A binder for this Bacillales maturase has to solve two chemical problems at once. The site exposes aromatic and aliphatic side chains, which favor being covered, among arginines and lysines, which favor water or a polar partner. The starting design is an acidic, helical minibinder of 63 residues. All structures and binding effects here are model predictions, and experiments might show otherwise.

Target: MKEKIRFITNPVWSLSMDERIRKLNQYLMGWIGYFALADAKKILQFTEEWIRRRLRLCLWSQWKRVRTGYRELRSLGLSHVHAIETANTRKGAWRTTKTPQIHKALGVAYWQQQGLKSLVQRYSVIRQA

Starting binder: MDDEDLELFSEEEIEDLREFFEEVVNSNPGYIPFMAFLLDDEDDDPFGRVVRRLFFEVLRRKQ

Folding the sequences together gives this model.
């Protein structure tokens, strides 16, 4: 299904984050062979950044209540002040996900810990072998 | 799209994106269908709207 990434990363759909990551890993790792033949590193870097931004939107939409957002941001290492400011923002979800606090807390390391596989890493291994 | 959507990006970020998309279109045209597929998003996402608009603007100028 060519539209699977769009459905998996749509914040309106009621998929759990674990299910989204599992489906993305399966779908994208199936594609890696098509990228091994050319200089695809920049394109894969862009693709990973795009996917991470979409996942941050999904996660933020799941933290509907201020108390939930504050608790989750504190557990990610944000200061009390930053967590309160972010959790109480009246900006939309998309503006919130661009803030430096969210980018730092929900960066590459966070998604790697959640099990999201790296296309760039996999591509590099294939090209070196 | 809206001027409010563009406020999400610095001028430097917009130029960096434009340069990247120009490289894809001019030097790596085999990836144009993949980029179009990735960016084809019906969601009401202002960030995605700007990025998608920029890509198709670059693509239109080269065709």

Each step makes several replacements in the parent, the best design so far.

Step 1 is F20Y+F37W+G48L. Binder F20 rests against target K42, I43 and F46, F37 lies on target W31, and G48 grazes target W50. After these replacements, the binder is predicted to bind far more loosely, and the parent stays. No reliable pose emerges. Every new side chain is larger, so crowding is plausible, though its location is unknown.

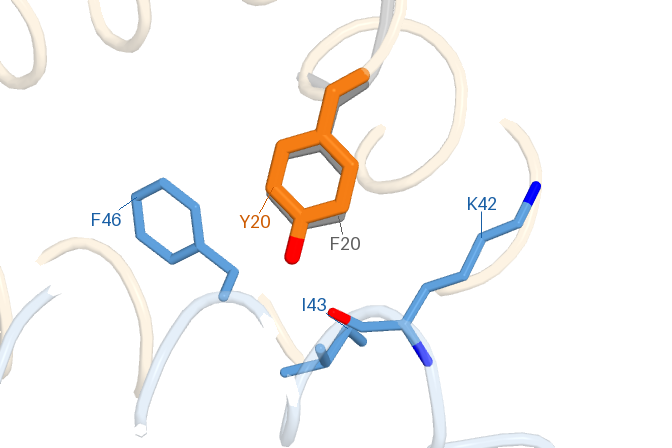
F20Y overlaid on the parent's pose near target K42, I43 and F46, with the old side chain gray, the new one orange and target residues blue. Each close-up shows one of several predicted models, with close polar atoms joined by dashes; a bond that most other predictions lack is treated as absent in the text.

Step 2, E42K+F47Q, alters a loop glutamate paired with target R6 and a helix 4 phenylalanine lying on target W50 and R53. The computed reading is probably no real difference in affinity, so the parent is retained. Binder K42 finds no lasting partner, while Q47 hydrogen-bonds to the backbone of target W94 and leans on target K98. Either the old contacts matter little or the new ones compensate.

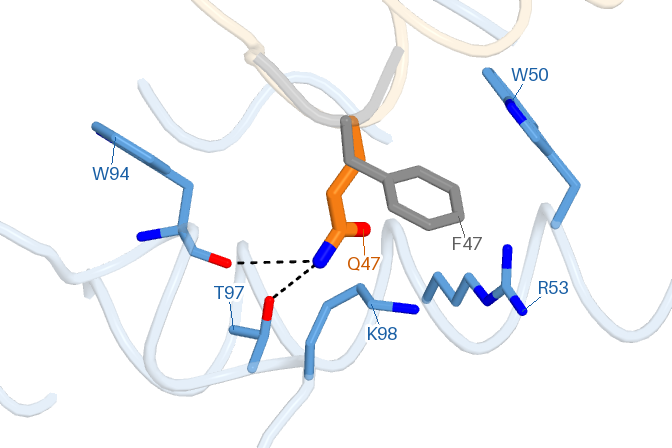
F47Q among target W50, R53, W94, T97 and K98.

Step 3 is L17T+F34Q. Binder L17 only brushes target F46, whereas F34, in helix 3, nestles among target W31, F35, I43 and T47. If we introduce this pair, we can expect much looser binding, and it is discarded. The complex cannot be placed with confidence. A polar amide is probably a poor substitute for a ring in such nonpolar surroundings, although L17T could also weaken helix 2.

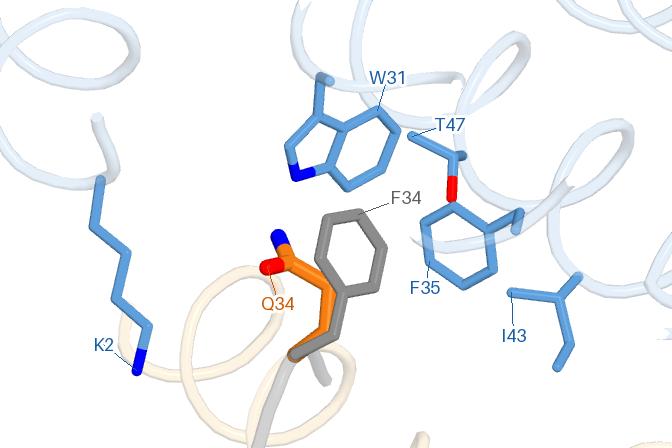
F34Q beside target W31, F35, I43 and T47.

Step 4, Y31F+F37E, changes the helix 3 tyrosine that meets target F35, A38, A40 and I43, along with the phenylalanine on target W31. The variant's affinity is estimated to be far higher than the parent's, and it becomes the new parent. Binder F31 keeps the tyrosine's partners and adds target Y34, while E37 lies against target K4. Elsewhere, the backbone of binder L38 gains a hydrogen bond to target W50. Removing the hydroxyl may ease burial of the ring, and an acid suits a neighboring lysine, but their contributions cannot be separated.

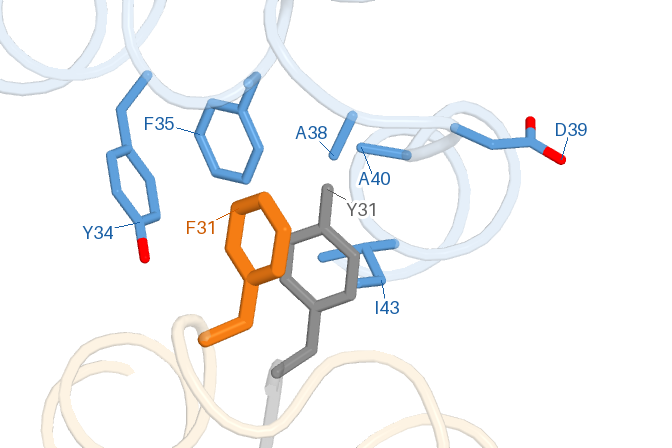
Y31F among target Y34, F35, A38, A40 and I43.

Step 5, F20L+F31H+E37R, replaces the binder's ring on target K42, I43 and F46, its ring in the patch around target F35, and its acid beside target K4. Modelled with the target, this variant is seemingly a much weaker binder, and it is set aside. Its placement is uncertain. Histidine brings polarity to a nonpolar patch and arginine brings like charge toward a lysine, and either could be costly.

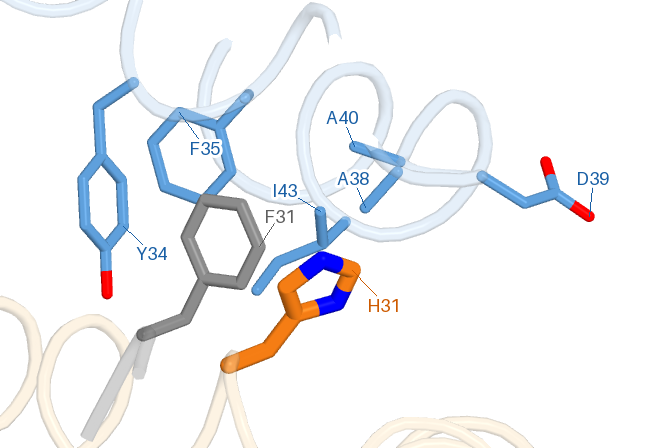
F31H with target Y34, F35, A38, A40 and I43.

Step 6, N28P+D44P+D45E, falls entirely in loops. Binder N28 touches target I43, D44 has no regular partner, and D45 forms salt bridges with target R53 and R54. Applied to this binder, the set is predicted to benefit binding, and it is carried forward. Binder P28 now sits on target Y34 and A38, and P44 on target L57. Binder E45 pairs with target R53, lies along L57 and W94, and hydrogen-bonds to T97. The prolines may stiffen the loops while offering nonpolar surface, and glutamate's extra methylene plausibly extends the acid's reach.

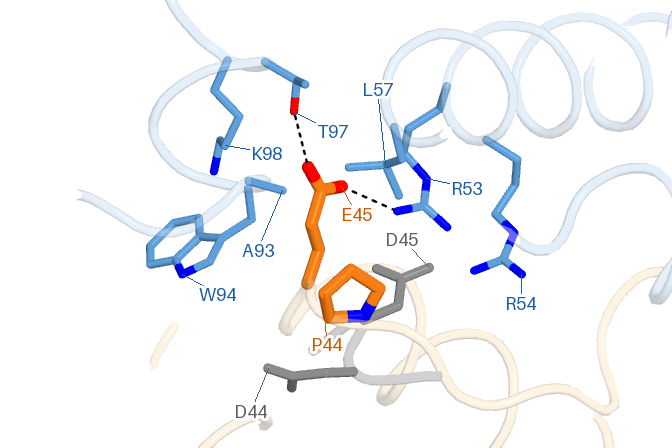
D45E and D44P near target R53, R54, L57, W94 and T97.

Step 7 is D41P+E45K. Binder D41 contacts target R6, hydrogen-bonds to N10 and pairs with R54, while binder E45 engages target R53, L57, W94 and T97. After this change, binding is expected to be far looser, so the parent stands. The model finds no convincing arrangement. Repulsion between the new lysine and target R53 is a reasonable suspect.

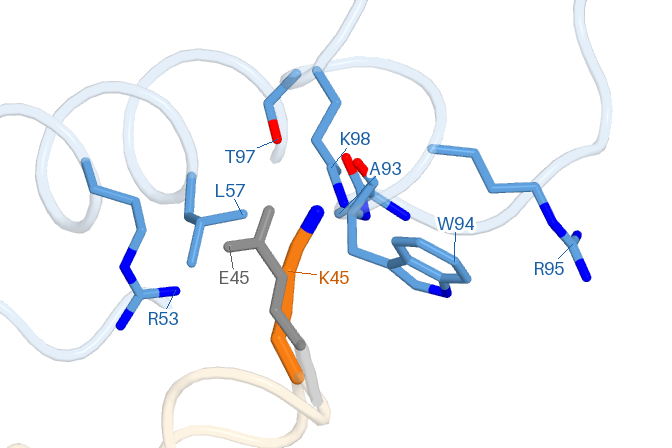
E45K overlaid on the parent's pose near target R53, L57, W94 and T97.

Step 8, P44V+G48Q, changes the proline on target L57 and a helix 4 glycine just within reach of target W50 and R53. The prediction reads as a probable loss in affinity, and neither replacement is kept. Binder Q48 meets target W50 and hydrogen-bonds to R54, but V44 has no stable contact, and binder F34 and L38 lose touch with target Y27 and I51, respectively. A looser loop or the added bulk may shift the binder enough to outweigh the new bond.

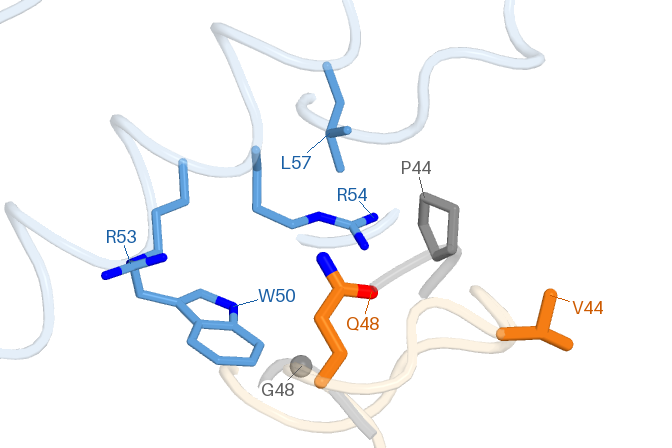
G48Q and P44V near target W50, R53, R54 and L57.

Step 9, F20I+D41P, revisits the helix 2 ring on target K42, I43 and F46 and the aspartate among target R6, N10 and R54. If we introduce both, we expect to see tighter binding, and this variant becomes the parent. Binder I20 covers target I43 and F46, while P41 only skims target R6. Binder L17 settles onto target F46 and the backbone of binder A36 bonds to target R6, although binder E23 loses its salt bridge to target K42. The smaller side chain may let helix 2 seat more closely. Since D41P is tolerated here, E45K looks the likelier cause of the loss in step 7.

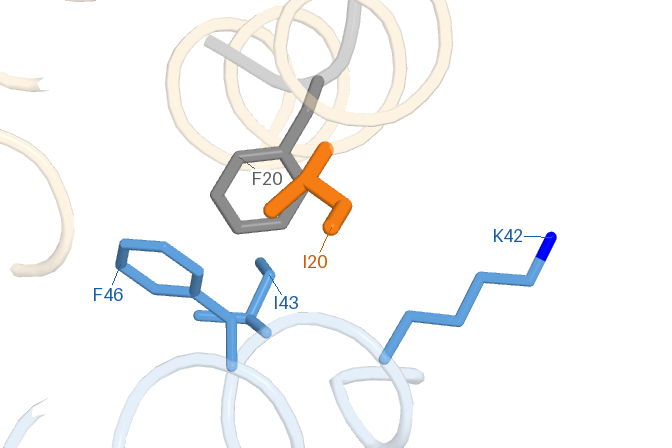
F20I beside target K42, I43 and F46.

Step 10 is P29I+F34P+E45R. Binder P29 grazes target Y34, F34 is enclosed by target Y27, L28, W31, F35 and T47, and E45 pairs with target R53. Affinity is estimated to be far below that of the parent, which remains in place. No dependable pose is found. Proline both removes a buried ring and can disrupt helix 3, while arginine again sets positive charge against target R53.

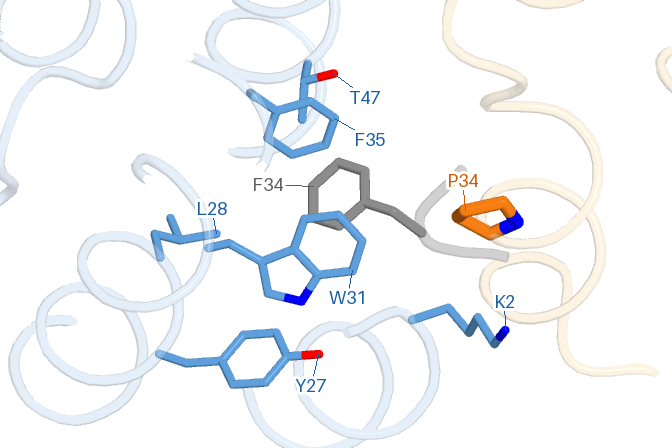
F34P among target Y27, L28, W31, F35 and T47.

Step 11, L8F+P29R, alters the helix 1 leucine on target W94 and the proline at the edge of target Y34. In the modelled complex, the variant appears a much weaker binder, and it is dropped. It has no well-defined position, and the sparse original contacts do not explain so large an effect.

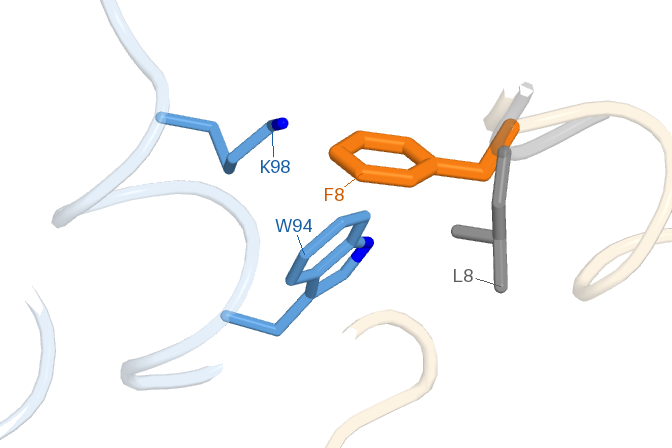
L8F overlaid on the parent's pose near target W94 and K98.

Step 12 is D43W+E45F. Binder D43 forms salt bridges with target R53 and R54, and E45 joins target R53, L57, W94 and T97. These replacements are predicted to be strongly detrimental to binding and are not adopted. Binder W43 scarcely reaches target N10 and V12, and F45 lies on target R54 and L57. The backbone hydrogen bonds from binder A36, E37 and L39 to target R6 also vanish. Ring packing apparently cannot repay the lost charge pairing.

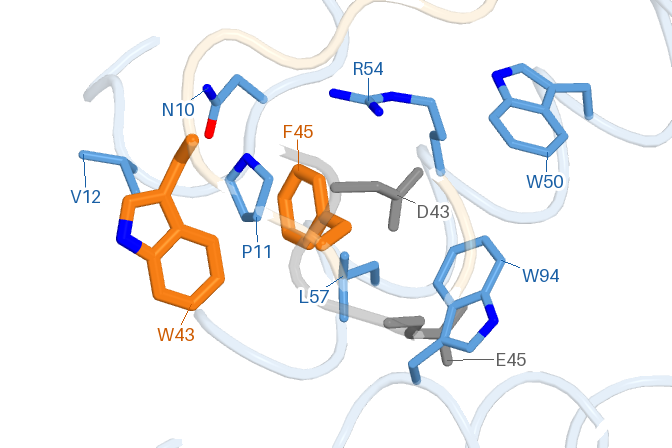
E45F and D43W near target N10, V12, R54 and L57.

Step 13 is F31D+E37L+F47Y. Binder F31 fills the patch around target F35, E37 forms a salt bridge with target K4, and F47 rests on target R53. After these replacements, the binder is predicted to hold far more loosely, and the parent continues. With no trustworthy pose to inspect, burial of an aspartate and loss of the lysine's partner are both plausible causes.

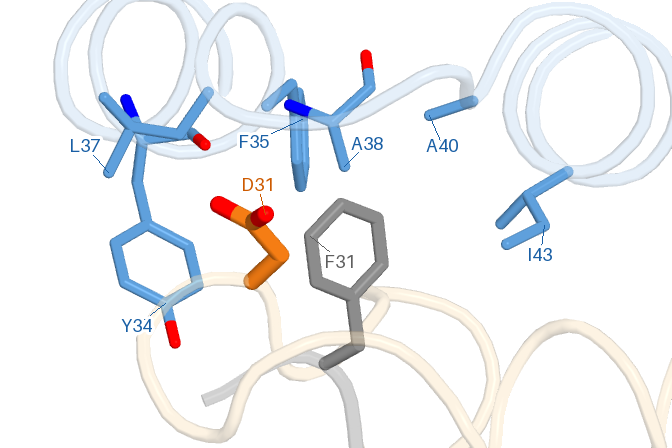
F31D overlaid on the parent's pose near target Y34, F35, A38, A40 and I43.

Step 14, G30D+F47L, changes a helix 3 glycine whose backbone hydrogen-bonds to target Y34, and the ring on target R53. The computed verdict is probably lower affinity, so the pair is left behind. Binder D30 preserves the backbone bond, and L47 touches target R53 and K98, but binder P29 takes the place of P28 on target Y34 and A38. A side chain at position 30 may nudge this turn out of register.

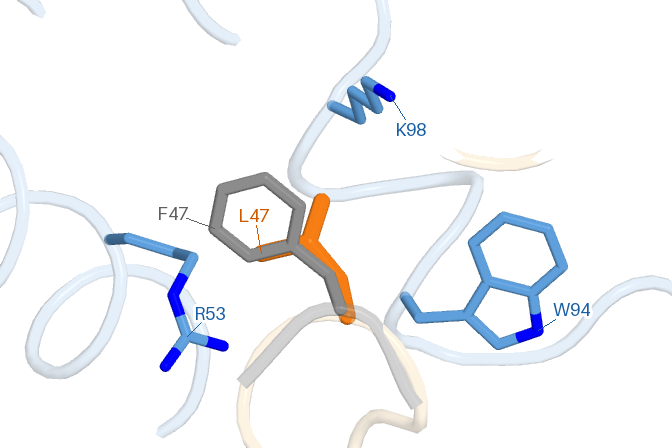
F47L beside target R53, W94 and K98.

Step 15, D43W+E45W, puts tryptophans in place of the binder acids that engage target R53 and R54. If we make this exchange, the model anticipates much looser binding, and the parent is unchanged. No clear binding geometry results. As in step 12, the arginines seem to favor carboxylates over large rings.

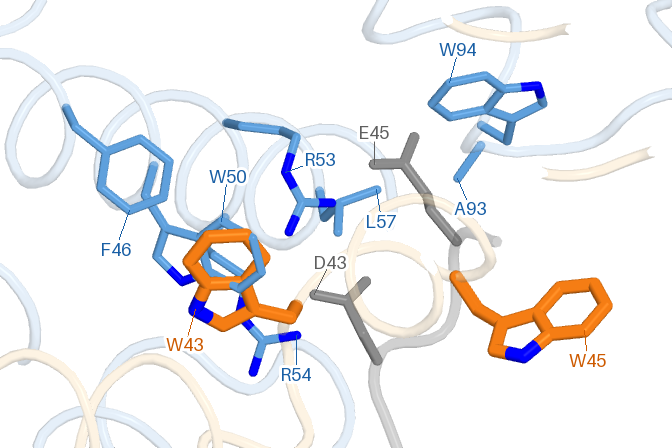
D43W and E45W overlaid on the parent's pose near target W50, R53, R54, L57 and W94.

Step 16 is P29F+F31S+D40A. Binder P29 lightly touches target Y34, F31 spans target Y34, F35, A38, A40 and I43, and D40 lies by target R6 and pairs with R54. The estimated affinity is far lower than the parent's, and the variant is rejected. Binder F29 reaches target L37 and A38, but S31 retains only target F35, and A40 only target R6. The hydrogen bond from binder G30 to target Y34 is lost too. The new ring probably cannot make up for an underfilled patch and a missing salt bridge.

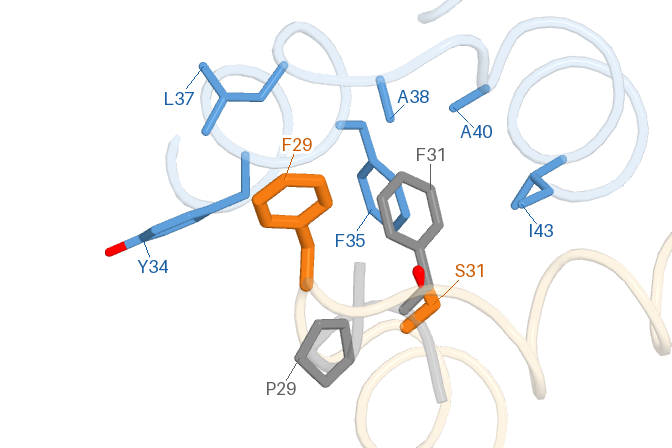
F31S and P29F near target Y34, F35, L37, A38 and I43.

Step 17, V24I+D40N+E45D, modifies the valine on target I43, the aspartate paired with target R54, and the glutamate reaching target R53, L57, W94 and T97. As modelled, the variant is seemingly a weaker binder, and it goes no further. Binder I24 stays on target I43, while N40 gives up the salt bridge. Binder D45 pairs with target R53 and R54 and touches W94, but no longer reaches L57 or T97. The binder's backbone bonds to target R6 are lost as well, suggesting that both charge and length matter in this loop.

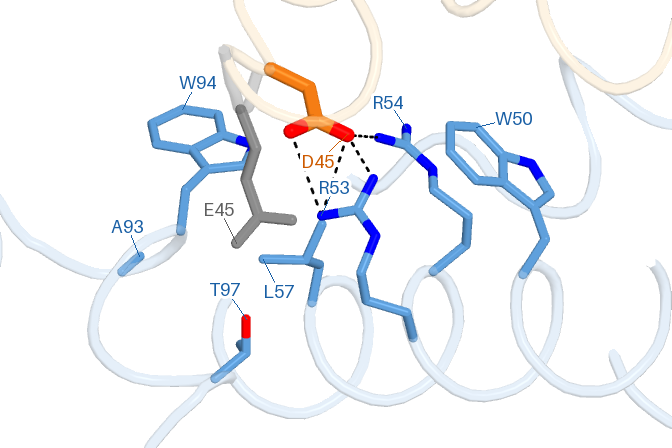
E45D near target R53, R54, L57, W94 and T97.

Step 18 is G30P+L39F. The backbone of binder G30 bonds to target Y34, while L39 packs against target F46 and W50 and bonds through its backbone to target R6. Applied together, the replacements are predicted to harm binding greatly, and the parent is kept. Binder P30 touches target W31 but loses the bond to Y34, perhaps because proline has no amide hydrogen. Binder F39 keeps the leucine's aromatic partners without the bond to target R6, so its bulk may displace the backbone.

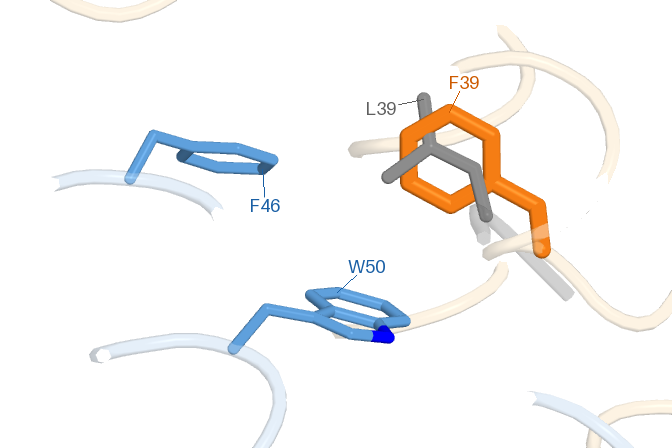
L39F beside target F46 and W50.

Step 19, G30W+F31M, replaces the glycine bonded to target Y34 and the adjacent ring in the patch around target F35. After this exchange, the binder is predicted to bind more loosely, and the parent stays. Binder W30 spreads over target W31, Y34 and F35 without the backbone bond, while M31 meets only target F35 and I43. A flexible methionine seems to fill the patch less well than a flat ring, and tryptophan may disturb the turn.

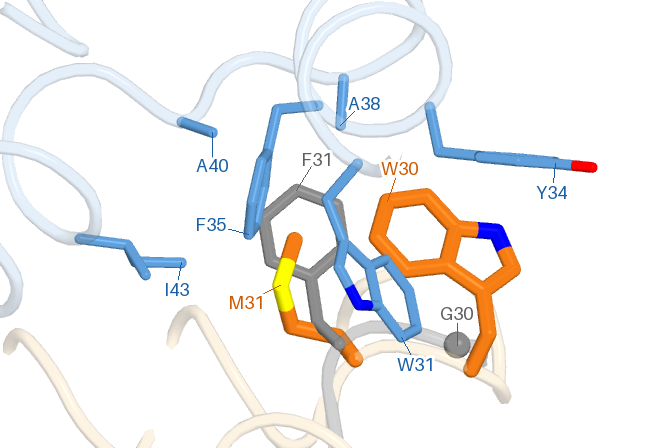
F31M and G30W among target W31, Y34, F35, A38 and I43.

The best design overall comes from step 9 and carries F20I+N28P+Y31F+F37E+D41P+D44P+D45E. It has a confidently modelled interface and is predicted to bind far better than the starting design.

Final binder: MDDEDLELFSEEEIEDLREIFEEVVNSPPGFIPFMAELLDPEDPEPFGRVVRRLFFEVLRRKQ

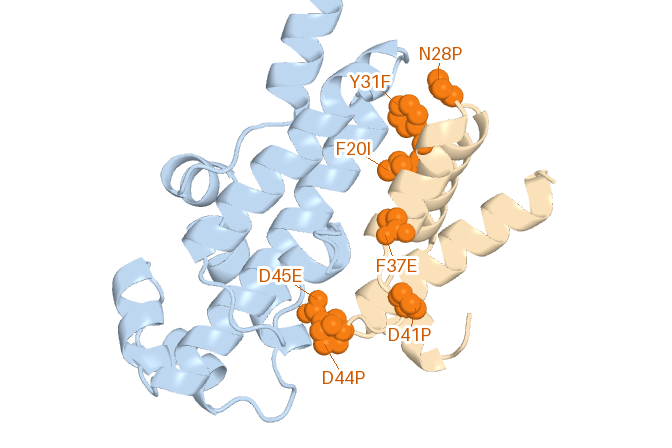
The final complex, with the target pale blue, the binder pale orange and side chains that differ from the start as orange spheres.

Because the replacements come in groups, the preferences at individual positions remain inferences. The predictions favor a nonpolar core built on helix 3, with phenylalanines at binder positions 31 and 34 covering the target surface around W31, Y34 and F35. Binder L38 and L39 extend this core over target W50, and isoleucine at binder position 20 suits target I43 and F46. Proline at binder positions 28 and 44 and glycine at 30 appear to keep the turns close to the target.

Around the core, the predictions favor acids facing basic residues: binder E37 toward target K4, and binder D40, D43 and E45 toward target R53 and R54, with the longer glutamate at 45 also reaching target T97. Backbone hydrogen bonds to target R6 and Y34 are worth preserving, whereas the salt bridges from binder positions 41 and 42 seem dispensable. The predictions argue against polar side chains at binder positions 31 and 34, positive charges or large rings in place of the acids at 37, 43 and 45, and added bulk at 30, 39 or 48, even where it creates new contacts.